# Side-chain swaps in a nanobody against a ferritin/DPS domain-containing protein

The target is a ferritin/DPS domain-containing protein from Pseudomonadota.

Target sequence: MSKIQVLKTLHATLKSFTFEMQKYHWMIKGKGFYELHKAFEGLYNWGFEQEDEIAERLLIIGDKPLLNLTEVMQLNQINVLPENELTEANMINNLKNSFDVFLNLARQGLELCENDVGTDSLLSDFIADVEKQAWMLKAYLA

Starting nanobody, numbered sequentially rather than by an antibody scheme: QVQLQESGGGLVQAGGSLRLSCAASGSTRRIYFMGWYRQAPGKQREFVAISFNGFLFYAGSVKGRFTISRDNAKNTVYLQMNSLEPEDTAVYYCNVFLRARDYWGQGTQVTVSA

Predicted complex (target, then binder):
């Protein structure tokens, strides 16, 4: 993949993630409701900010972000859970797997930056944020 | 450019309670990671608690006794410390993680007498 293809794939994947976290925010039930309801809201707000960062970077380097939902669905790399699988356990497992998808994509993109220090910096910051979230989530679940 | 202002430390007897607070300012970005660390004399700084996207996580040594909470409108994190023991004596530091950088408060002394 090219650097541009990675950024567009990240944009699609982040938009899909943001909506997925909103679904979890709306639909979470049971013992973990109070904490997880807030956590999924924090995650979709984080996702919105990351979408904006990626979209604006694409514009800055002379390309375009994704402008239609068909492309988002086609390029998305995370699992989208159907309604009948929206349990706490499945939501948390998909969140964990989604962080791994983000790291794999961003690390691939990082190898393709060459002298593009701006994209390198953005992807490096994104990787650090996701690594910290994944570590905290693992610790939370231990 | 995040600035952290801590308050609430002090001297307390074992079994007592204290509440720490820390207000963050100077960021135009939403802050997702706010927490507390502590450092006793001659020891390394150690993790106490963190609020991360609404998840609450505690070090094993304080779980059940300490409660972290957060007021997102004020970008303020709190640490309610109950059932304090002399081993909790330390300088407590507020922490924010933002854009791959840790920001630290000045620290507030908590001293627990026997």
């Amino acid at each position: 993949m090219s650097k541009i293809q990675v950024l567009k794939t990240l944009h699609a994947t982040l938009k899909s993630f943001t909506f997925e976290m909103q679904k979890y925010h709306w639909m979470i039930k049971g013992k973990g409701f109070y904490e997880l309801h807030k956590a999924f809201e924090g995650l979709y707000n984080w996702g919105f900010e990351q979408e904006d960062e990626i979209a604006e970077r694409l514009l800055i380097i002379g390309d375009k972000p994704l402008l239609n939902l068909t492309e988002v669905m086609q390029l998305n790399q995370i699992n989208v859970l159907p309604e009948n699988e929206l349990t706490e356990a499945n939501m948390i497992n998909n969140l964990k797997n989604s962080f791994d998808v983000f790291l794999n994509l961003a690390r691939q993109g990082l190898e393709l930056c060459e002298n593009d220090v701006g994209t390198d910096s953005l992807l490096s910051d994104f990787i650090a944020d996701v690594e910290k979230q994944a570590w905290m989530l693992k610790a939370y679940l231990a | 450019q995040v600035q952290l202002q801590e308050s609430g430390g002090g001297l307390v007897q074992a079994g007592g309670s204290l509440r720490l607070s820390c207000a963050a300012s100077g960021s135009t970005r939403r802050i997702y990671f706010m927490g507390w660390y502590r450092q006793a004399p001659g020891k390394q700084r150690e993790f106490v608690a963190i609020s991360f996207n609404g998840f609450l996580f505690y070090a094993g040594s304080v779980k059940g006794r300490f409660t972290i909470s957060r007021d997102n409108a004020k970008n303020t994190v709190y640490l309610q410390m109950n059932s304090l023991e002399p081993e909790d004596t330390a300088v407590y530091y507020c922490n924010v993680f933002l854009r791959a950088r840790d920001y630290w408060g000045q620290g507030t002394q908590v001293t627990v007498s026997a």

All structures and binding changes described here are computed predictions, not measurements.

1. The first variant is Tyr32Arg, in the nanobody's CDR1 loop. Tyr32 lies against target Asn45, Trp46 and Glu49, with hydrogen bonds to Glu49 and to the backbone of the other two. Predicted binding is about the same as for the starting design, which remains the baseline, the best design so far. The variant has no reliable modelled placement, so whether arginine pairs with the acidic Glu49 is unknown. That so different a side chain is tolerated suggests the tyrosine is not essential.

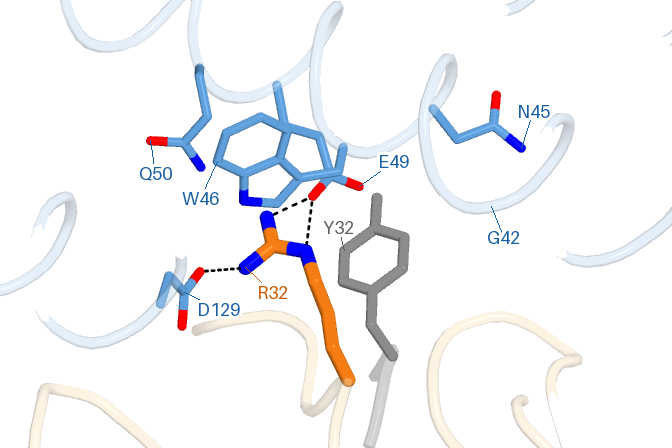
Tyr32Arg near target Asn45, Trp46 and Glu49, with the old side chain in gray, the new one in orange and target residues in blue. Here and below, any dashes link polar atoms that lie close in one sampled model; the text follows the consensus of the predictions, so the two can differ.

2. Gly54Phe + Phe57Ala changes two positions in CDR2. Gly54 only grazes target Glu35, Lys38 and Ala39, while Phe57 rests on target Met136, Ala139 and Tyr140. The variant is a poorer predicted binder than the baseline, and its new contacts are too uncertain to read. Alanine may leave a largely nonpolar patch uncovered, or a ring may not fit where glycine was, but the two effects cannot be separated here.

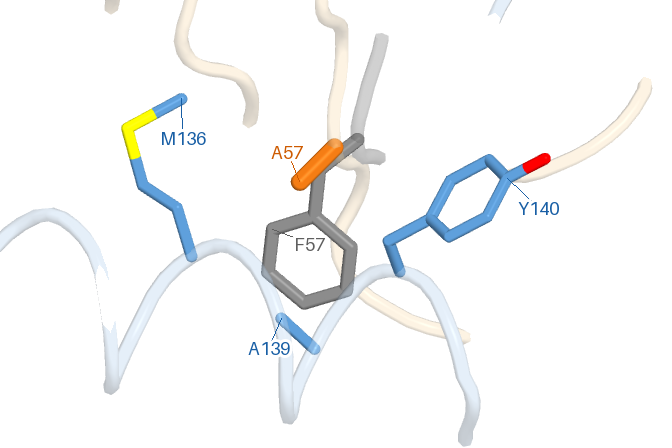
The Phe57Ala swap beside target Met136, Ala139 and Tyr140.

3. Phe55Met replaces a CDR2 ring that sits among target Leu36, Ala39, Leu95, Leu137 and Tyr140. The result is a poorer predicted binder, and the baseline stands. No dependable arrangement of the complex emerges. Methionine is hydrophobic too, but slimmer and more flexible, so a plausible reading is that this site prefers the broad, rigid surface of phenylalanine.

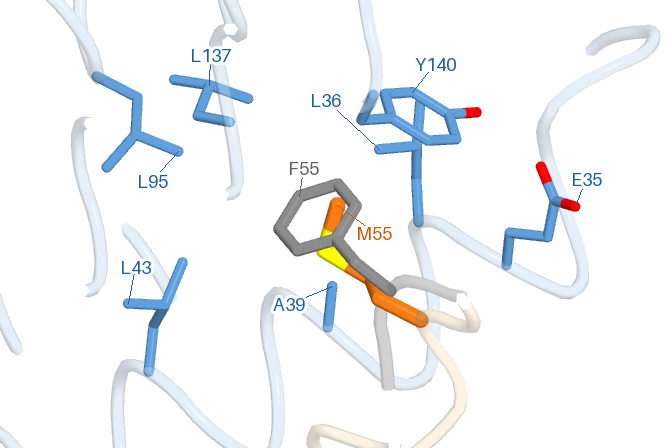
Phe55Met among target Leu36, Ala39, Leu95, Leu137 and Tyr140.

4. In CDR1, Phe33Leu alters a residue that leans on target Lys132 and Gln133. This swap makes a poorer predicted binder and is dropped. Where the leucine would lie is unresolved. Lysine and glutamine have polar tips but hydrocarbon stems, and a flat ring may cover those stems better than a smaller, branched side chain does.

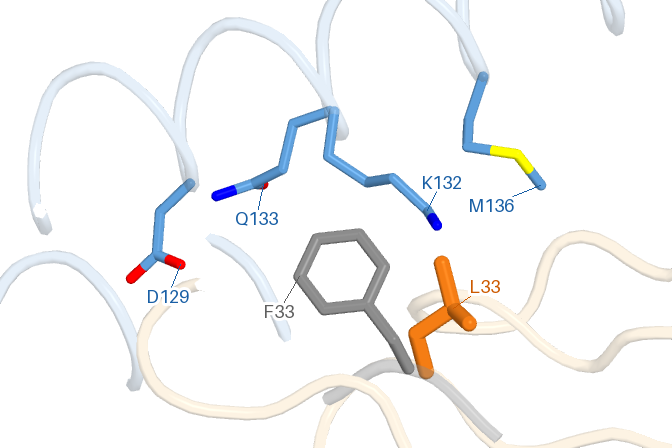
Phe33Leu with target Asp129, Lys132, Gln133 and Met136.

5. Phe52Tyr + Phe57Ser adds a hydroxyl to one CDR2 ring and trades another for a small polar residue. In the baseline, Phe52 contacts target Gln133 and Met136, and Phe57 covers target Met136, Ala139 and Tyr140. Together the swaps give a poorer predicted binder, with no trustworthy view of the new contacts. Burying a hydroxyl at position 52 or losing nonpolar surface at position 57 could each be costly, and this variant does not tell them apart.

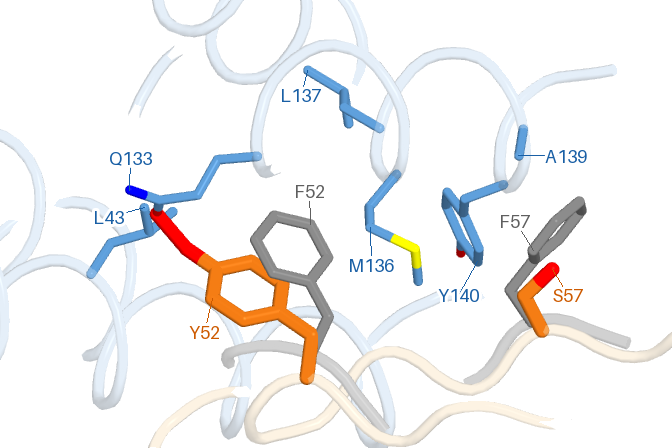
Phe52Tyr + Phe57Ser near target Gln133, Met136, Ala139 and Tyr140.

6. Leu56Gly removes a CDR2 side chain that only brushes target Glu35 and Tyr140. The variant is a better predicted binder and becomes the baseline. Gly56 makes no lasting contact with the target, but other nanobody residues shift: Phe33 reaches target Met136, and Phe52 reaches target Gly42 and Leu43. Meanwhile Phe55 leaves target Leu36, and Ala100 leaves target Asp125. Glycine allows backbone angles that other residues resist, so it may let the loop seat its rings more comfortably.

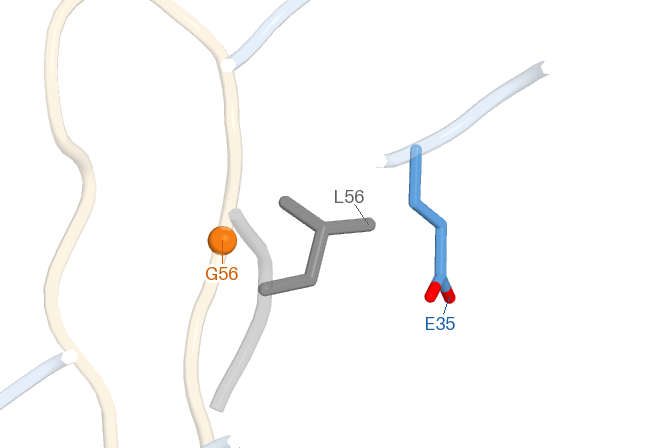
Leu56Gly shown with target Glu35.

7. On the baseline that now carries Gly56, Asn53Leu replaces a polar CDR2 residue that sits against target Gly42. The variant is a far poorer predicted binder and is set aside. It cannot be placed on the target with confidence, so contacts offer no explanation. Leucine is close to asparagine in size but differs in polarity and backbone preference, which may matter in this version of the loop.

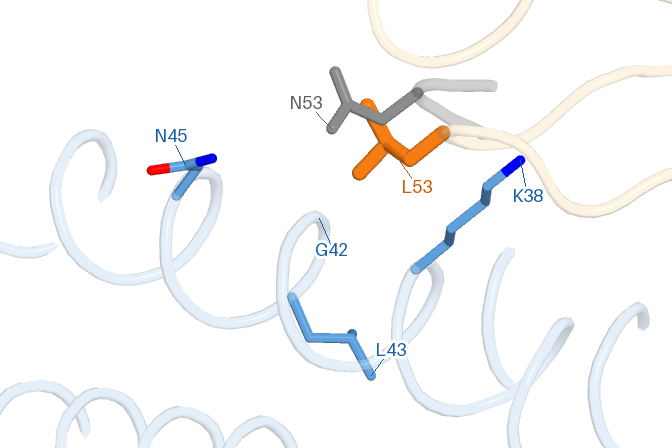
Asn53Leu near target Lys38, Gly42, Leu43 and Asn45.

8. Gly54Asp puts a negative charge in CDR2, where the glycine makes glancing contact with target Lys38. It yields a poorer predicted binder, leaving the baseline as it is. Asp54 also does no more than graze Lys38, and no salt bridge appears. Nearby opposite charges do not guarantee a useful pairing, and here the loop may give up the freedom of glycine for little return.

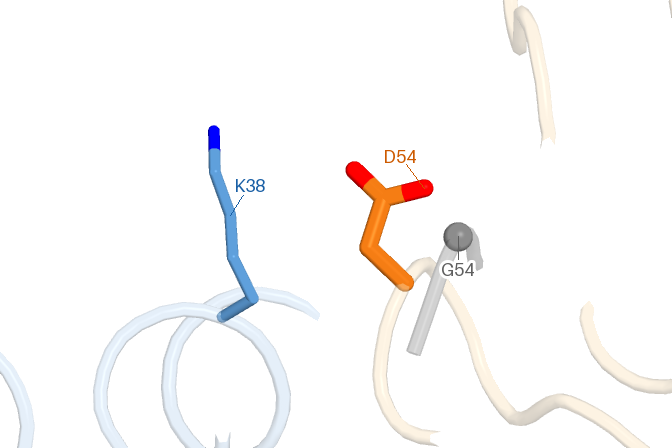
Gly54Asp beside target Lys38.

9. Gly54Asp + Tyr58Ala combines the same swap near target Lys38 with the removal of a CDR2 ring that has no consistent target contact. This pair is a far better predicted binder, and both swaps join Gly56 in the baseline. Asp54 still only skims Lys38, and Ala58 has no regular partner on the target. Elsewhere, nanobody Arg30 now meets target Glu49, and nanobody Phe55 meets Lys38. Comparison with variant 8 shows that Tyr58Ala makes the difference, perhaps by letting the loop settle differently. It does not show whether Asp54 helps once Ala58 is present.

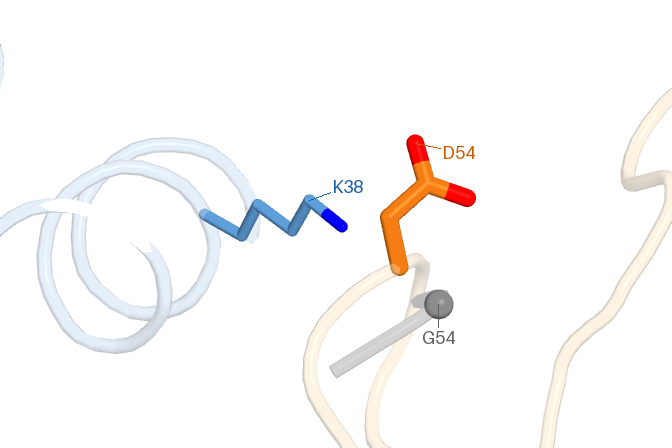
The Gly54Asp swap of Gly54Asp + Tyr58Ala, with target Lys38.

10. Asn53Leu is now made in a loop carrying Asp54, Gly56 and Ala58, where Asn53 still rests against target Gly42. The variant is a better predicted binder, and Leu53 is carried forward. The leucine only lightly touches target Gly42 and Asn45. Nanobody Arg30 loses its contact with target Glu49, and Tyr32 loses its hydrogen bond to the backbone of target Trp46, so the contacts do not explain the gain. Since this same swap is strongly unfavorable in variant 7, its effect appears to depend on positions 54 and 58, possibly through loop shape.

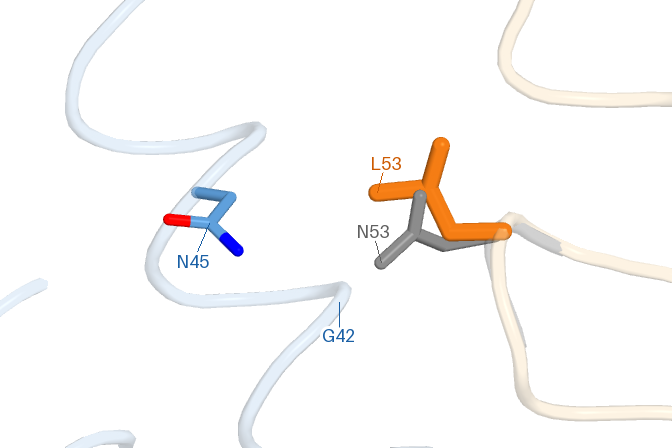
Asn53Leu with target Gly42 and Asn45.

11. Phe57Ser, this time alone, removes the CDR2 ring that lies across target Met136, Ala139 and Tyr140. A poorer predicted binder results, so Phe57 stays. Serine scarcely reaches those residues, and a new contact between nanobody Asp54 and target Lys38 does not compensate. The patch probably needs a large nonpolar cover, which also fits variants 2 and 5, where position 57 shrinks alongside another swap.

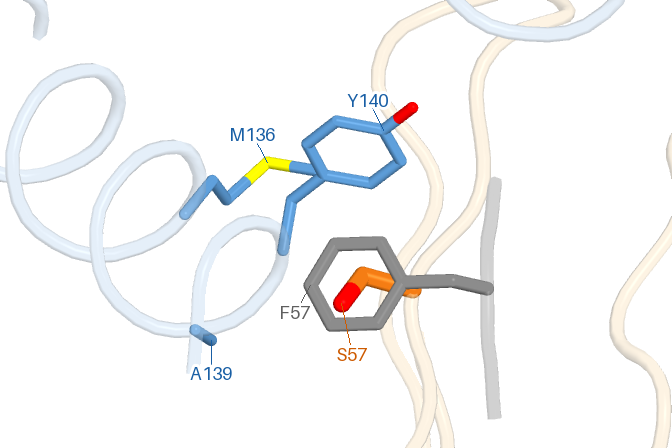
Phe57Ser facing target Met136, Ala139 and Tyr140.

12. Phe55Tyr adds a hydroxyl to the CDR2 ring that now contacts target Glu35, Lys38, Ala39, Met136 and Tyr140. The variant is a far poorer predicted binder than the baseline. Tyrosine touches the same residues, so the contacts alone do not account for the drop. One possibility is that the hydroxyl is crowded, or is shielded from water without finding a hydrogen-bond partner. Taken with the methionine result, this suggests a preference for a ring with no polar tip.

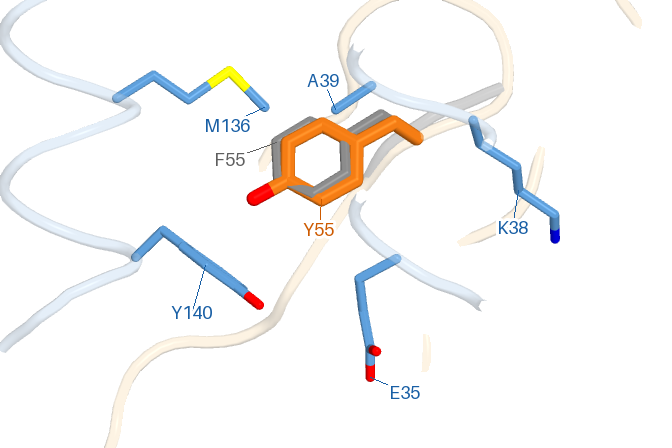
Phe55Tyr among target Glu35, Lys38, Ala39, Met136 and Tyr140.

13. Ser51Gly + Phe55Leu changes the same ring along with a CDR2 serine that just reaches target Met136. The combination is a far poorer predicted binder and is not kept. Gly51 remains at the edge of Met136, while Leu55 keeps target Glu35 and Ala39 but loses Lys38, Met136 and Tyr140. Nanobody Phe52 also comes off target Trp46, and Phe57 off Tyr140. Polar contacts do appear: Tyr32 hydrogen-bonds to the backbone of target Asn45 and Trp46, and Asp54 forms a salt bridge with Lys38. The lost aromatic packing seems to outweigh them, though neither swap can be blamed alone.

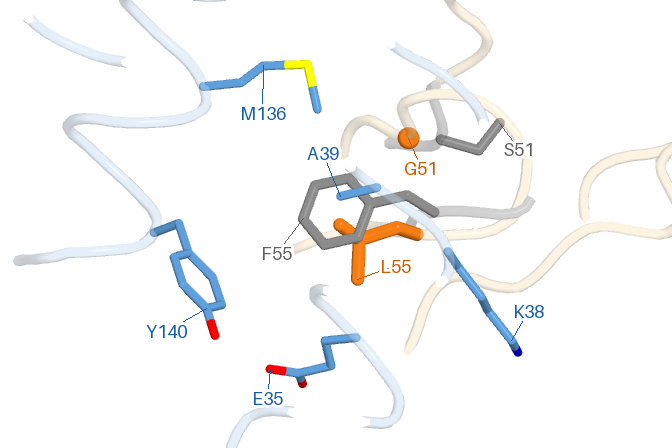
Ser51Gly + Phe55Leu with target Glu35, Lys38, Ala39, Met136 and Tyr140.

14. Tyr32Phe takes the hydroxyl off a CDR1 residue that now lies against target Trp46 and Glu49 and hydrogen-bonds to the latter. The variant is a comparable predicted binder, and the baseline keeps its tyrosine. Phe32 loses the hydrogen bond, stays against both residues and adds contact with target Asn45. As with arginine in variant 1, the result suggests that little depends on the tyrosine hydroxyl.

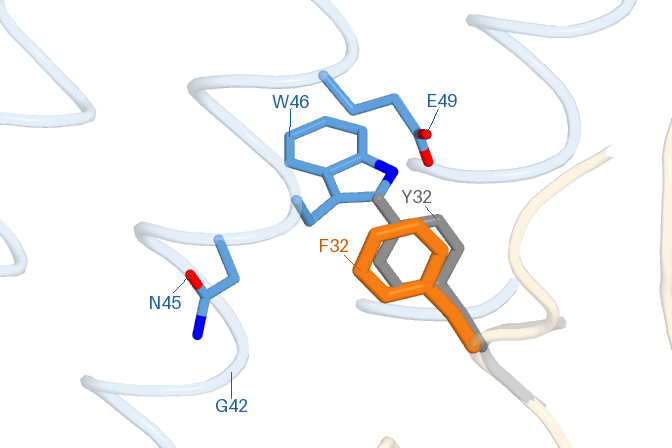
Tyr32Phe near target Gly42, Asn45, Trp46 and Glu49.

15. Phe33Ile puts a branched side chain in place of the CDR1 ring that now spans target Asp129, Lys132, Gln133 and Met136. Against the baseline, it is a poorer predicted binder. Isoleucine retains only Lys132 and Met136. Nanobody Phe55 also loses Met136, and Arg99 no longer presses against target Asp125. With both leucine and isoleucine falling short, the reach and flat shape of the ring probably matter more than hydrophobicity alone.

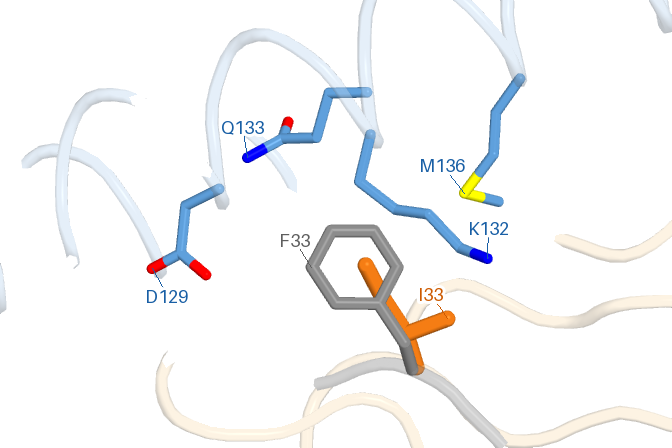
Phe33Ile beside target Asp129, Lys132, Gln133 and Met136.

16. Ile50Phe enlarges a CDR2 residue that rests on target Trp135 and Met136. Predicted binding is essentially unchanged, and Ile50 stays. The new ring keeps both contacts and extends to target Lys132, while nanobody Phe33 loses Met136. The two rings may compete for the same surface, so that extra bulk merely redistributes the packing.

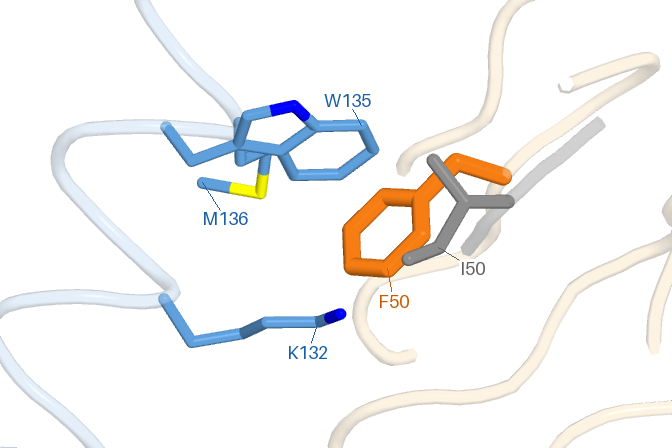
Ile50Phe with target Lys132, Trp135 and Met136.

The best design overall is variant 10, which carries Asn53Leu + Gly54Asp + Leu56Gly + Tyr58Ala. It is a far better predicted binder than the starting nanobody, and its interface is modelled with confidence.

Final sequence: QVQLQESGGGLVQAGGSLRLSCAASGSTRRIYFMGWYRQAPGKQREFVAISFLDFGFAAGSVKGRFTISRDNAKNTVYLQMNSLEPEDTAVYYCNVFLRARDYWGQGTQVTVSA

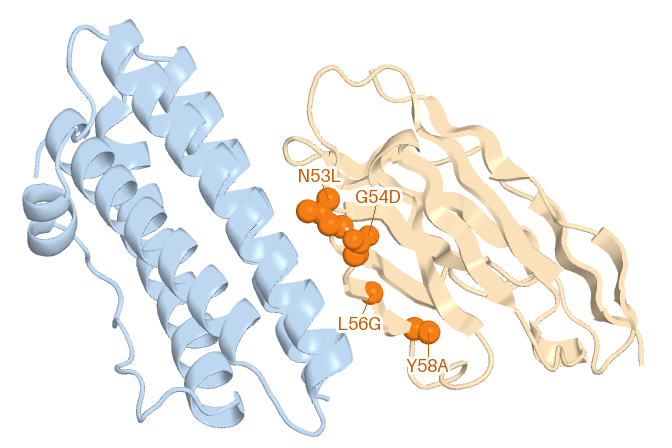
The whole final complex, with the target in pale blue, the nanobody in pale orange and the side chains that differ from the start as orange spheres.

Against this target, the predictions favor a binder that lays nonpolar rings across the helical surface around target Met136. The clearest preferences are for phenylalanine at nanobody position 33, over target Lys132 and Gln133; at position 55, against target Ala39 and Tyr140; and at position 57, over target Met136, Ala139 and Tyr140. Position 50 accepts isoleucine or phenylalanine, and position 32 tolerates phenylalanine or arginine in place of tyrosine.

The final model also places nanobody Phe52 against target Leu43, Trp46 and Met136, framework Phe47 against target Trp135, and CDR3 Phe97 against target Ala128 and Lys132. Nanobody Arg29 and Arg99 form salt bridges with target Glu53 and Asp125, respectively. None of these positions is swapped alone, so their individual worth is untested.

The predictions disfavor aliphatic replacements at position 33, small side chains at 57, and methionine or especially tyrosine at 55. They favor keeping those rings and adjusting nearby CDR2 residues that hardly touch the target: glycine at 56, alanine at 58 together with aspartate at 54, and leucine at 53 once the others are in place. Asp54 and Leu53 are each unfavorable when added to Gly56 alone, so the favored loop is best treated as a set.